# Mutating a minibinder against a Streptosporangiaceae response regulator

The target is a response regulator transcription factor from Streptosporangiaceae, possibly a single domain of the full protein.

Target sequence: MASSIAVSDRDLNILTLLAAGFSTELIARHLYVSKPTAAEHCGRLFARFGCKNRTELVAYAYAHGLLETGVWPPHAARQAQQRTWAETLP

Starting minibinder, 93 residues: MKKAKIRWIMSELLKIAEESKTPEEALSKAAKELNDRNEGDEDDEEFSILANFAFQFIVEYLQEKESGGSSSSARSEAYERIYDQIMKILEKA

Backbone model:
Amino acid sequence: MASSIAVSDRDLNILTLLAAGFSTELIARHLYVSKPTAAEHCGRLFARFGCKNRTELVAYAYAHGLLETGVWPPHAARQAQQRTWAETLP
Amino acid sequence: MKKAKIRWIMSELLKIAEESKTPEEALSKAAKELNDRNEGDEDDEEFSILANFAFQFIVEYLQEKESGGSSSSARSEAYERIYDQIMKILEKA
């Protein structure tokens, strides 16, 4: 059985900020946390998806339909807001 | 970042997209290529914007190719559209 990896609204928000090129400091300001806490959130997200850094994570997100193409600034794809990463049987 | 460097990177990433069978394969390779070429801070805004549009380019190219469009036409249209968007954003920075 495929394991499921849930993507919370917070994770999607961090993902869009990373994709837009926001520094860790700006992400911290958007999340109302300290810079070290924002870095920790980003690092946990990288590790969850098996990515080394933001470049790999953003690539993963586009490959799996988490981010909408053809728009700027980046935003989460509609179906990513409603799904887990694993296939859910109908 | 210089226009010539951006064009060179986009050309290399296009080769990756053409050689790959899935978006997952293509984007994984593209991310590695971009990381190997980035000697600056990972928080570099210009690099992140370039990477973002490069990934969008690859997805759009593969989608156009799968929908039965001409590979040459799909490549040219996607490349020029994405390149223009990159330059507009970087010029405003």
């Amino acid at each position: 059985m495929a394991s499921s990896i849930a993507v919370s609204d917070r994770d999607l928000n961090i993902l869009t900020l990373l994709a837009a090129g926001f520094s860790t400091e700006l992400i911290a300001r958007h999340l109302y946390v300290s810079k070290p806490t924002a870095a920790e959130h980003c690092g946990r997200l990288f590790a969850r998806f098996g990515c080394k850094n933001r470049t790999e994570l953003v690539a993963y997100a586009y490959a799996h339909g988490l981010l909408e193409t053809g728009v700027w600034p980046p935003h989460a794809a509609r179906q990513a807001q409603q799904r887990t990463w694993a296939e859910t049987l109908p | 970042m210089k226009k010539a460097k951006i064009r060179w990177i986009m050309s290399e990433l296009l080769k990756i997209a053409e050689e790959s069978k899935t978006p997952e394969e293509a984007l994984s390779k593209a991310a590695k290529e971009l990381n190997d070429r980035n000697e600056g801070d990972e928080d570099d805004e210009e690099f992140s914007i370039l990477a973002n549009f490069a990934f969008q380019f690859i997805v759009e190219y593969l989608q156009e190719k799968e929908s039965g469009g001409s590979s040459s036409s799909a490549r040219s249209e996607a490349y020029e559209r994405i390149y223009d968007q990159i330059m507009k954003i970087l010029e405003k920075a």

The target's site centers on a largely nonpolar helical surface formed by T55, V58, A59, Y62 and A63. It is flanked by polar S23, T24, N53 and R54, and by a loop carrying T69, G70 and W72. The binder approached mainly with helices 2 and 3 and the loop between them.

All structures and binding effects described here were computed, not measured. Each design added mutations to the parent sequence, meaning the best one found up to that point.

## Design 1: P23M/D43H

With P23M/D43H, the modelled interface was essentially unchanged. Binder loop residue D43 had hydrogen-bonded to target T24 and formed a salt bridge with target R54, whereas histidine only grazed that arginine. On binder helix 2, M23 rested more fully against target A63 than proline had, possibly offsetting the loss.

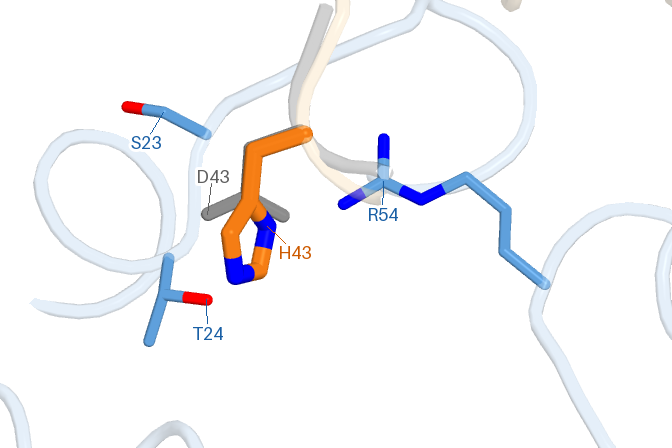
D43H beside target S23, T24 and R54, with the old side chain gray, the new one orange and target residues blue. Dashes in these pictures mark polar contacts in a single prediction; the text goes by what most predictions agree on, which may be fewer bonds.

## Design 2: E42V/Q56M

E42V/Q56M was computed to be unfavorable. On binder helix 3, Q56 had hydrogen-bonded to target Y62 and the G70 backbone, bonds that methionine could not reproduce. Valine lost the faint contacts of binder loop residue E42, and the whole binder shifted.

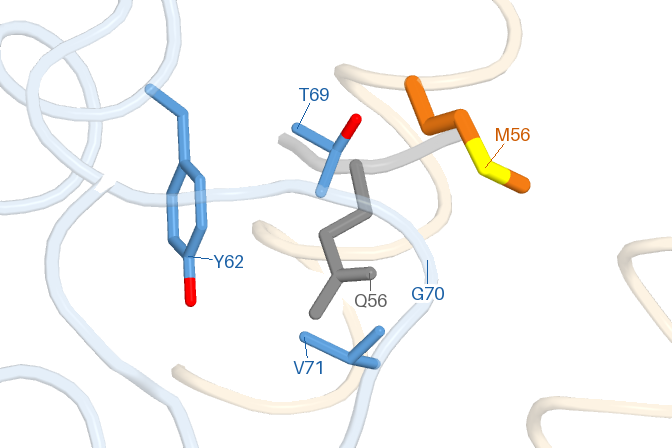
Q56M near target Y62, T69, G70 and V71.

## Design 3: F47I/I89V

Predicted binding held steady with F47I/I89V. Binder position 47 lost its contact with target T55, while the smaller V89 on helix 4 still reached target W72. The ring of binder F47 therefore seemed dispensable.

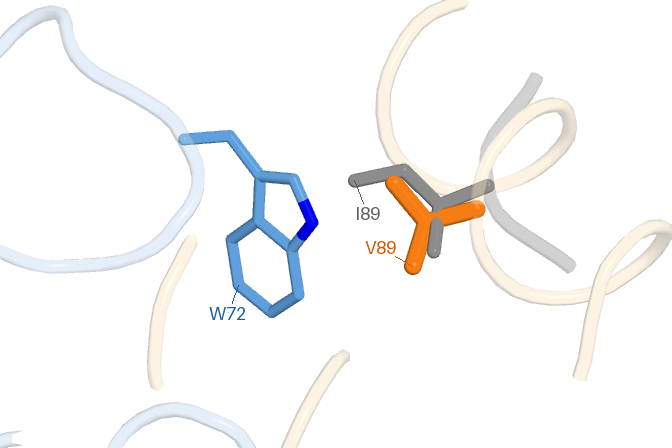
I89V next to target W72.

## Design 4: E45M/E60D

E45M/E60D, both on binder helix 3, was computed to be neutral. Position 45 stayed at the fringe, near target G21. Shortening the acid at position 60 moved its hydrogen bond from the target's G70 backbone to T69, perhaps an even trade.

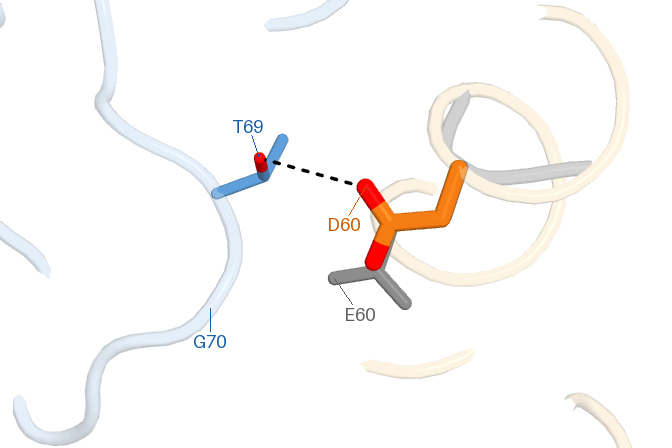
E60D with target T69 and G70.

## Design 5: D43P/Q56V

D43P/Q56V left the design far less likely to bind, by the model. The binder could not be placed reliably, so its new contacts were unknown. Neither proline nor valine has a hydrogen-bonding side chain, which suggests that two polar anchors, to target T24/R54 and Y62/G70, were removed at once.

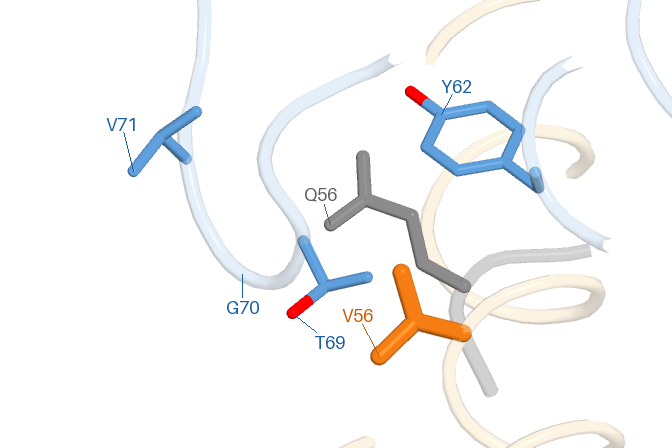
Q56V shown with target Y62, T69, G70 and V71.

## Design 6: A31S/F55L

The modelled interface deteriorated with A31S/F55L. On binder helix 3, F55 had spanned target T55, V58, A59 and Y62, but leucine fell short of the tyrosine. Serine on helix 2 kept alanine's contacts with target T55 and E56, although nearby binder L27 lost its packing. Poorer coverage of the nonpolar surface was a plausible cause.

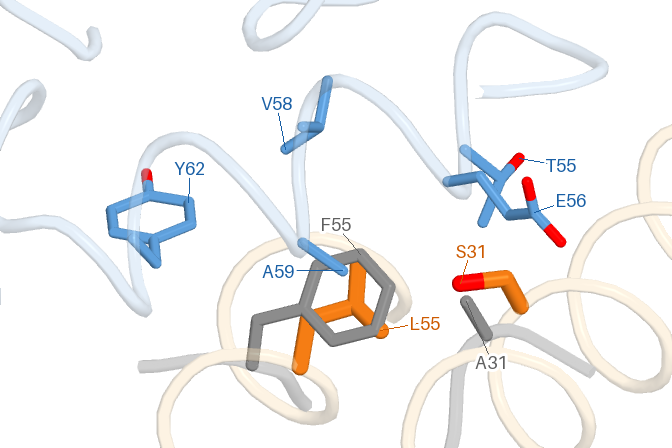
F55L and A31S against target T55, E56, V58, A59 and Y62.

## Design 7: P23K/S48N

P23K/S48N improved the modelled interface, and this design became the parent sequence. On binder helix 3, S48 had only skimmed the target, while the longer asparagine settled against target G21 and R54. Binder K23, like proline, hardly reached target A63. The contacts pointed to N48, though neither mutation was tested alone.

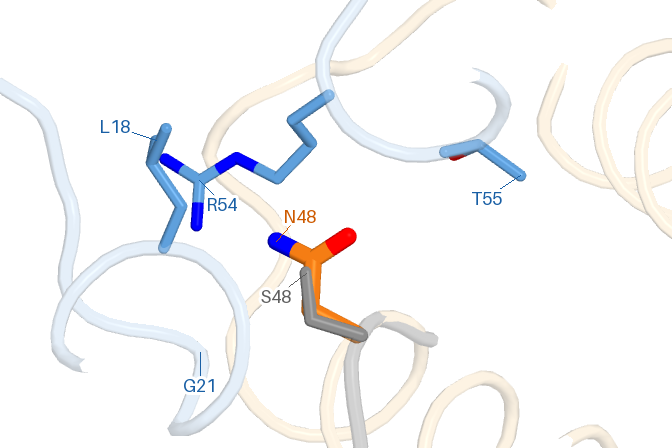
S48N among target L18, G21, R54 and T55.

## Design 8: K23L/L27W

K23L/L27W was computed to be strongly unfavorable. On binder helix 2, L27 had fitted against target A59, Y62 and A63. Tryptophan exchanged target Y62 for Y60 and H64, while binder L23 leaned on target A63. Binder A31 also parted from target T55, so the added bulk may have unseated the helix.

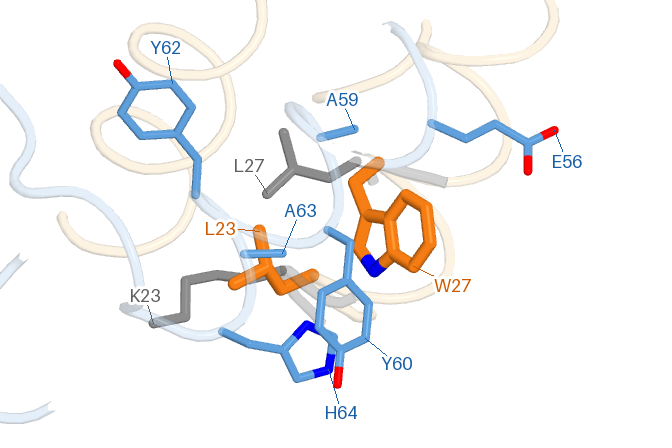
L27W and K23L near target A59, Y60, Y62, A63 and H64.

## Design 9: A31L/N52R

By the model, A31L/N52R made binding much less likely, and no dependable arrangement emerged. Binder A31 had sat against target T55 and E56, and binder N52 had hydrogen-bonded to the target's Y62 and A19 backbone. Both replacements are larger, and either might have overcrowded its position.

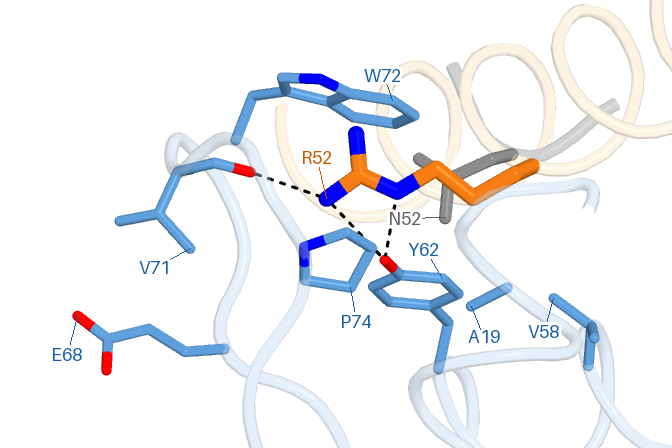
N52R shown with target A19, V58, Y62 and W72.

## Design 10: F53Y/F55L

With F53Y/F55L, the modelled interface deteriorated sharply. Binder Y53 preserved the aromatic contact with target W72, but L55 lost target T55 and Y62. Binder N52 also let go of that tyrosine. As in design 6, leucine seemed too small to replace the ring, although the new hydroxyl at position 53 may have contributed.

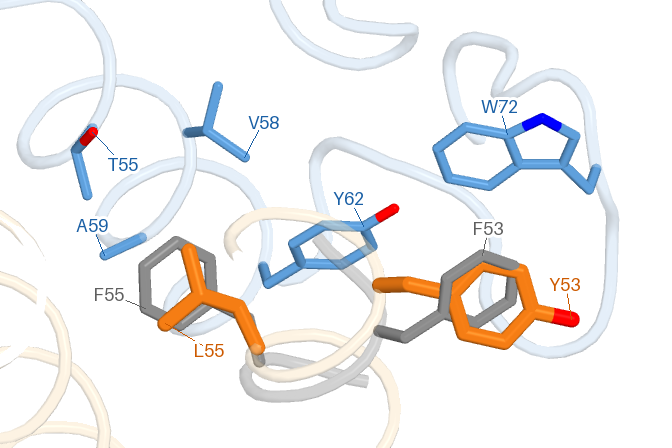
F55L and F53Y with target T55, V58, A59, Y62 and W72.

## Design 11: F55W/V59T

The F55W/V59T design was less likely to bind, by the model. Tryptophan retained phenylalanine's partners, while binder position 59, one turn along helix 3, kept target T69 but lost Y62. New hydrogen bonds elsewhere apparently did not make up for the larger ring, the more polar threonine, or both.

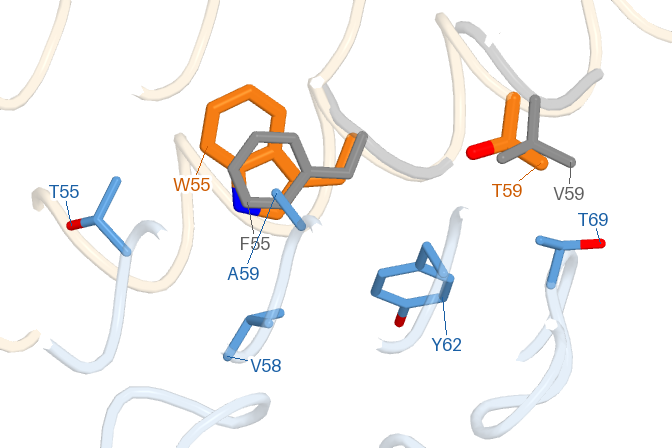
F55W and V59T facing target T55, V58, A59, Y62 and T69.

## Design 12: N35L/E42A

N35L/E42A made little difference to predicted binding. Binder N35 on helix 2 gave up hydrogen bonds to target N53 and T55, and loop position 42 lost those it made in this parent to target N53 and R54. Such bonds may contribute little where water can replace them, or new packing by binder E24 and F47 may have compensated.

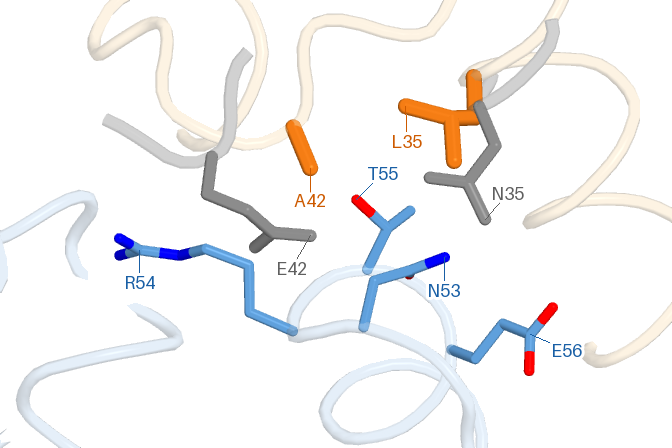
N35L and E42A beside target N53, R54 and T55.

## Design 13: F55H/Q56L

The computed effect of F55H/Q56L was severely unfavorable, with no trustworthy placement of the binder. The pair probably mismatched the site's chemistry, offering polar histidine to the patch around target V58 and A59, and nonpolar leucine to the hydrogen-bonding groups of target Y62 and G70.

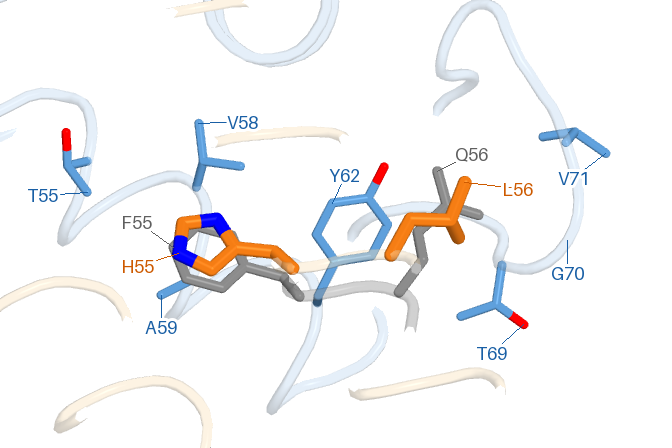
F55H and Q56L shown with target V58, A59, Y62, T69 and G70.

## Design 14: L27Y/F55Q

L27Y/F55Q caused the modelled interface to deteriorate. Of leucine's partners, binder Y27 kept only target A63. Binder Q55 hydrogen-bonded to the target's T55 backbone but lost V58 and Y62, suggesting that a polar bond was a poor substitute for broad nonpolar contact.

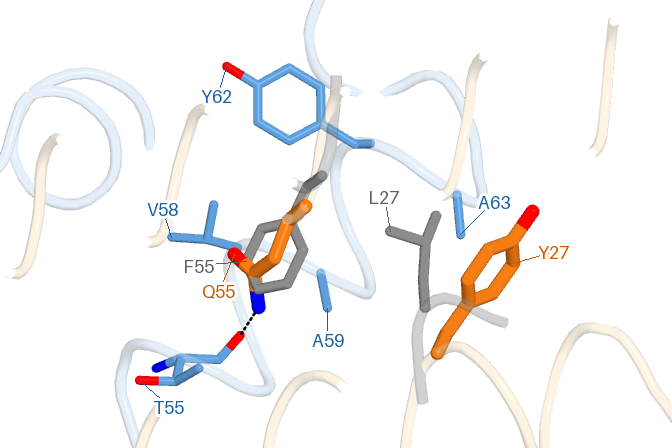
F55Q and L27Y against target T55, V58, A59, Y62 and A63.

## Design 15: K23E/E24Q

The K23E/E24Q design was about as likely to bind as its parent, by the model. Before and after, these helix 2 positions only brushed the target around A63 and H64, which may explain why moving charges mattered little.

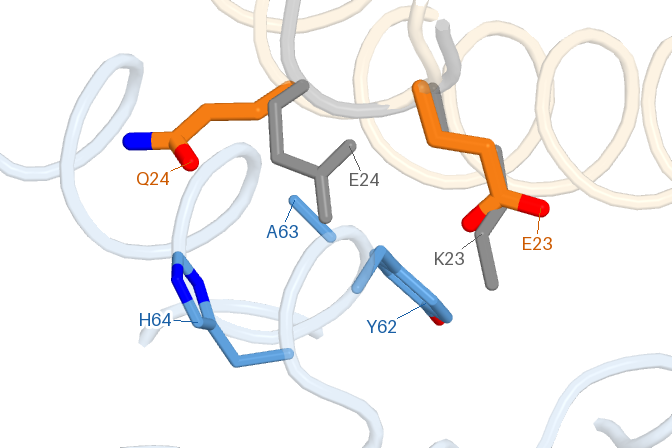
E24Q and K23E near target Y62, A63 and H64.

## Design 16: N52T/A93Q

N52T/A93Q was computed to be favorable and was carried into the parent sequence. On binder helix 3, threonine lost asparagine's hydrogen bond to target Y62 but kept the one to the A19 backbone, and it nestled against target A19, Y62 and W72. Binder Q56 gained a bond to the target's V71 backbone. Terminal position 93 made no lasting contact either way, so compact, partly nonpolar T52 was the likelier contributor.

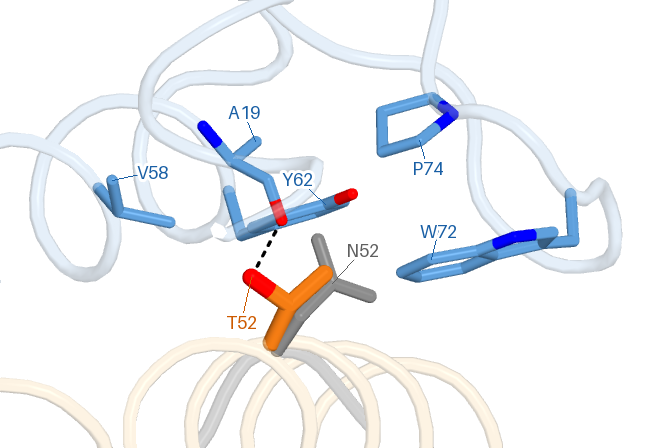
N52T among target A19, V58, Y62, W72 and P74.

## Design 17: E45P/A78L

The modelled interface improved with E45P/A78L, giving a new parent sequence. Early in binder helix 3, proline gave up the hydrogen bonds that E45 had by then formed with target S23, while binder N48 gained one to target R54. Position 78 on helix 4 had no persistent target contact before or after. The contacts did not clearly explain the gain, and either mutation might have steadied the binder's fold.

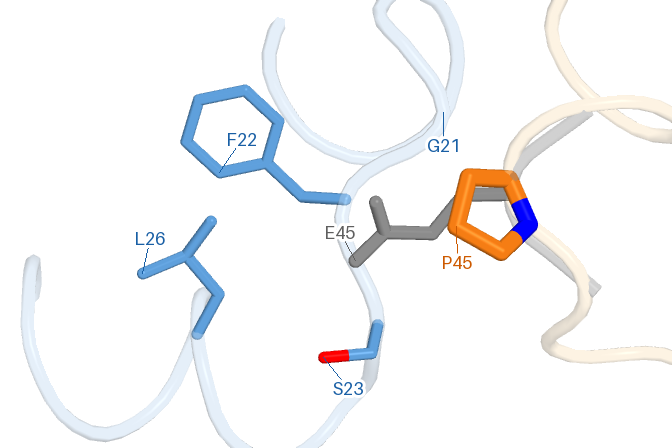
E45P beside target G21, F22, S23 and L26.

## Design 18: P45Y/F55K

P45Y/F55K made binding less likely, by the model. Binder Y45 lay more fully against target G21 than proline had, and K55 kept phenylalanine's partners while hydrogen-bonding to the target's T55 backbone. However, binder N48 lost its bond to target R54, and placing a charge on a nonpolar patch probably carried a cost.

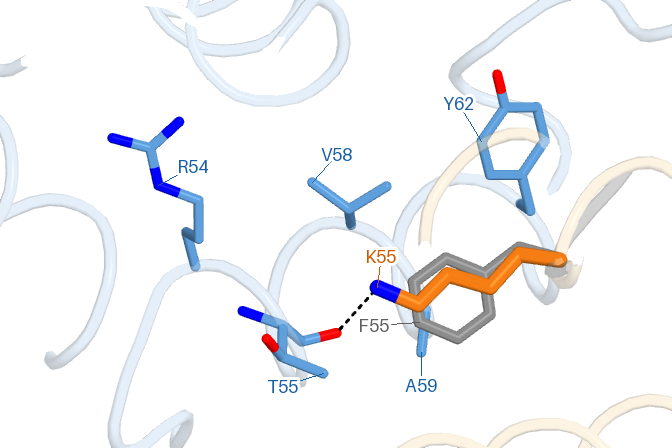
F55K with target R54, T55, V58, A59 and Y62.

## The resulting binder

Design 17 was the best overall, carrying P23K/E45P/S48N/N52T/A78L/A93Q. It had a confidently predicted interface and was far more likely to bind than the starting design, by the model.

Final sequence: MKKAKIRWIMSELLKIAEESKTKEEALSKAAKELNDRNEGDEDDPEFNILATFAFQFIVEYLQEKESGGSSSSARSELYERIYDQIMKILEKQ

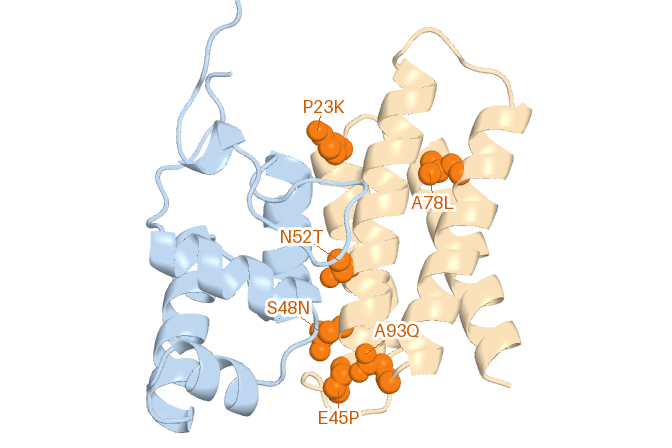
The final complex, with the target pale blue, the binder pale orange and mutated side chains as orange spheres.

## What this target wants from a binder

The predictions favor closely fitted nonpolar side chains around target V58, A59 and Y62: phenylalanine at binder position 55, leucine at 27 and valine at 59. Every design replacing F55 fared worse, although each carried a second mutation. Around this core, they favor binder Q56 for hydrogen bonds to target Y62 and the nearby loop backbone, compact T52 beside target A19 and W72, and N48 against target R54. Binder P45 and L78 were favored as a pair.

The predictions argue against extra bulk at binder positions 27, 31 and 52, polar or charged residues at 55, and nonpolar replacements at 56. Binder positions 23, 24, 35, 42, 47, 60 and 89 appeared more forgiving.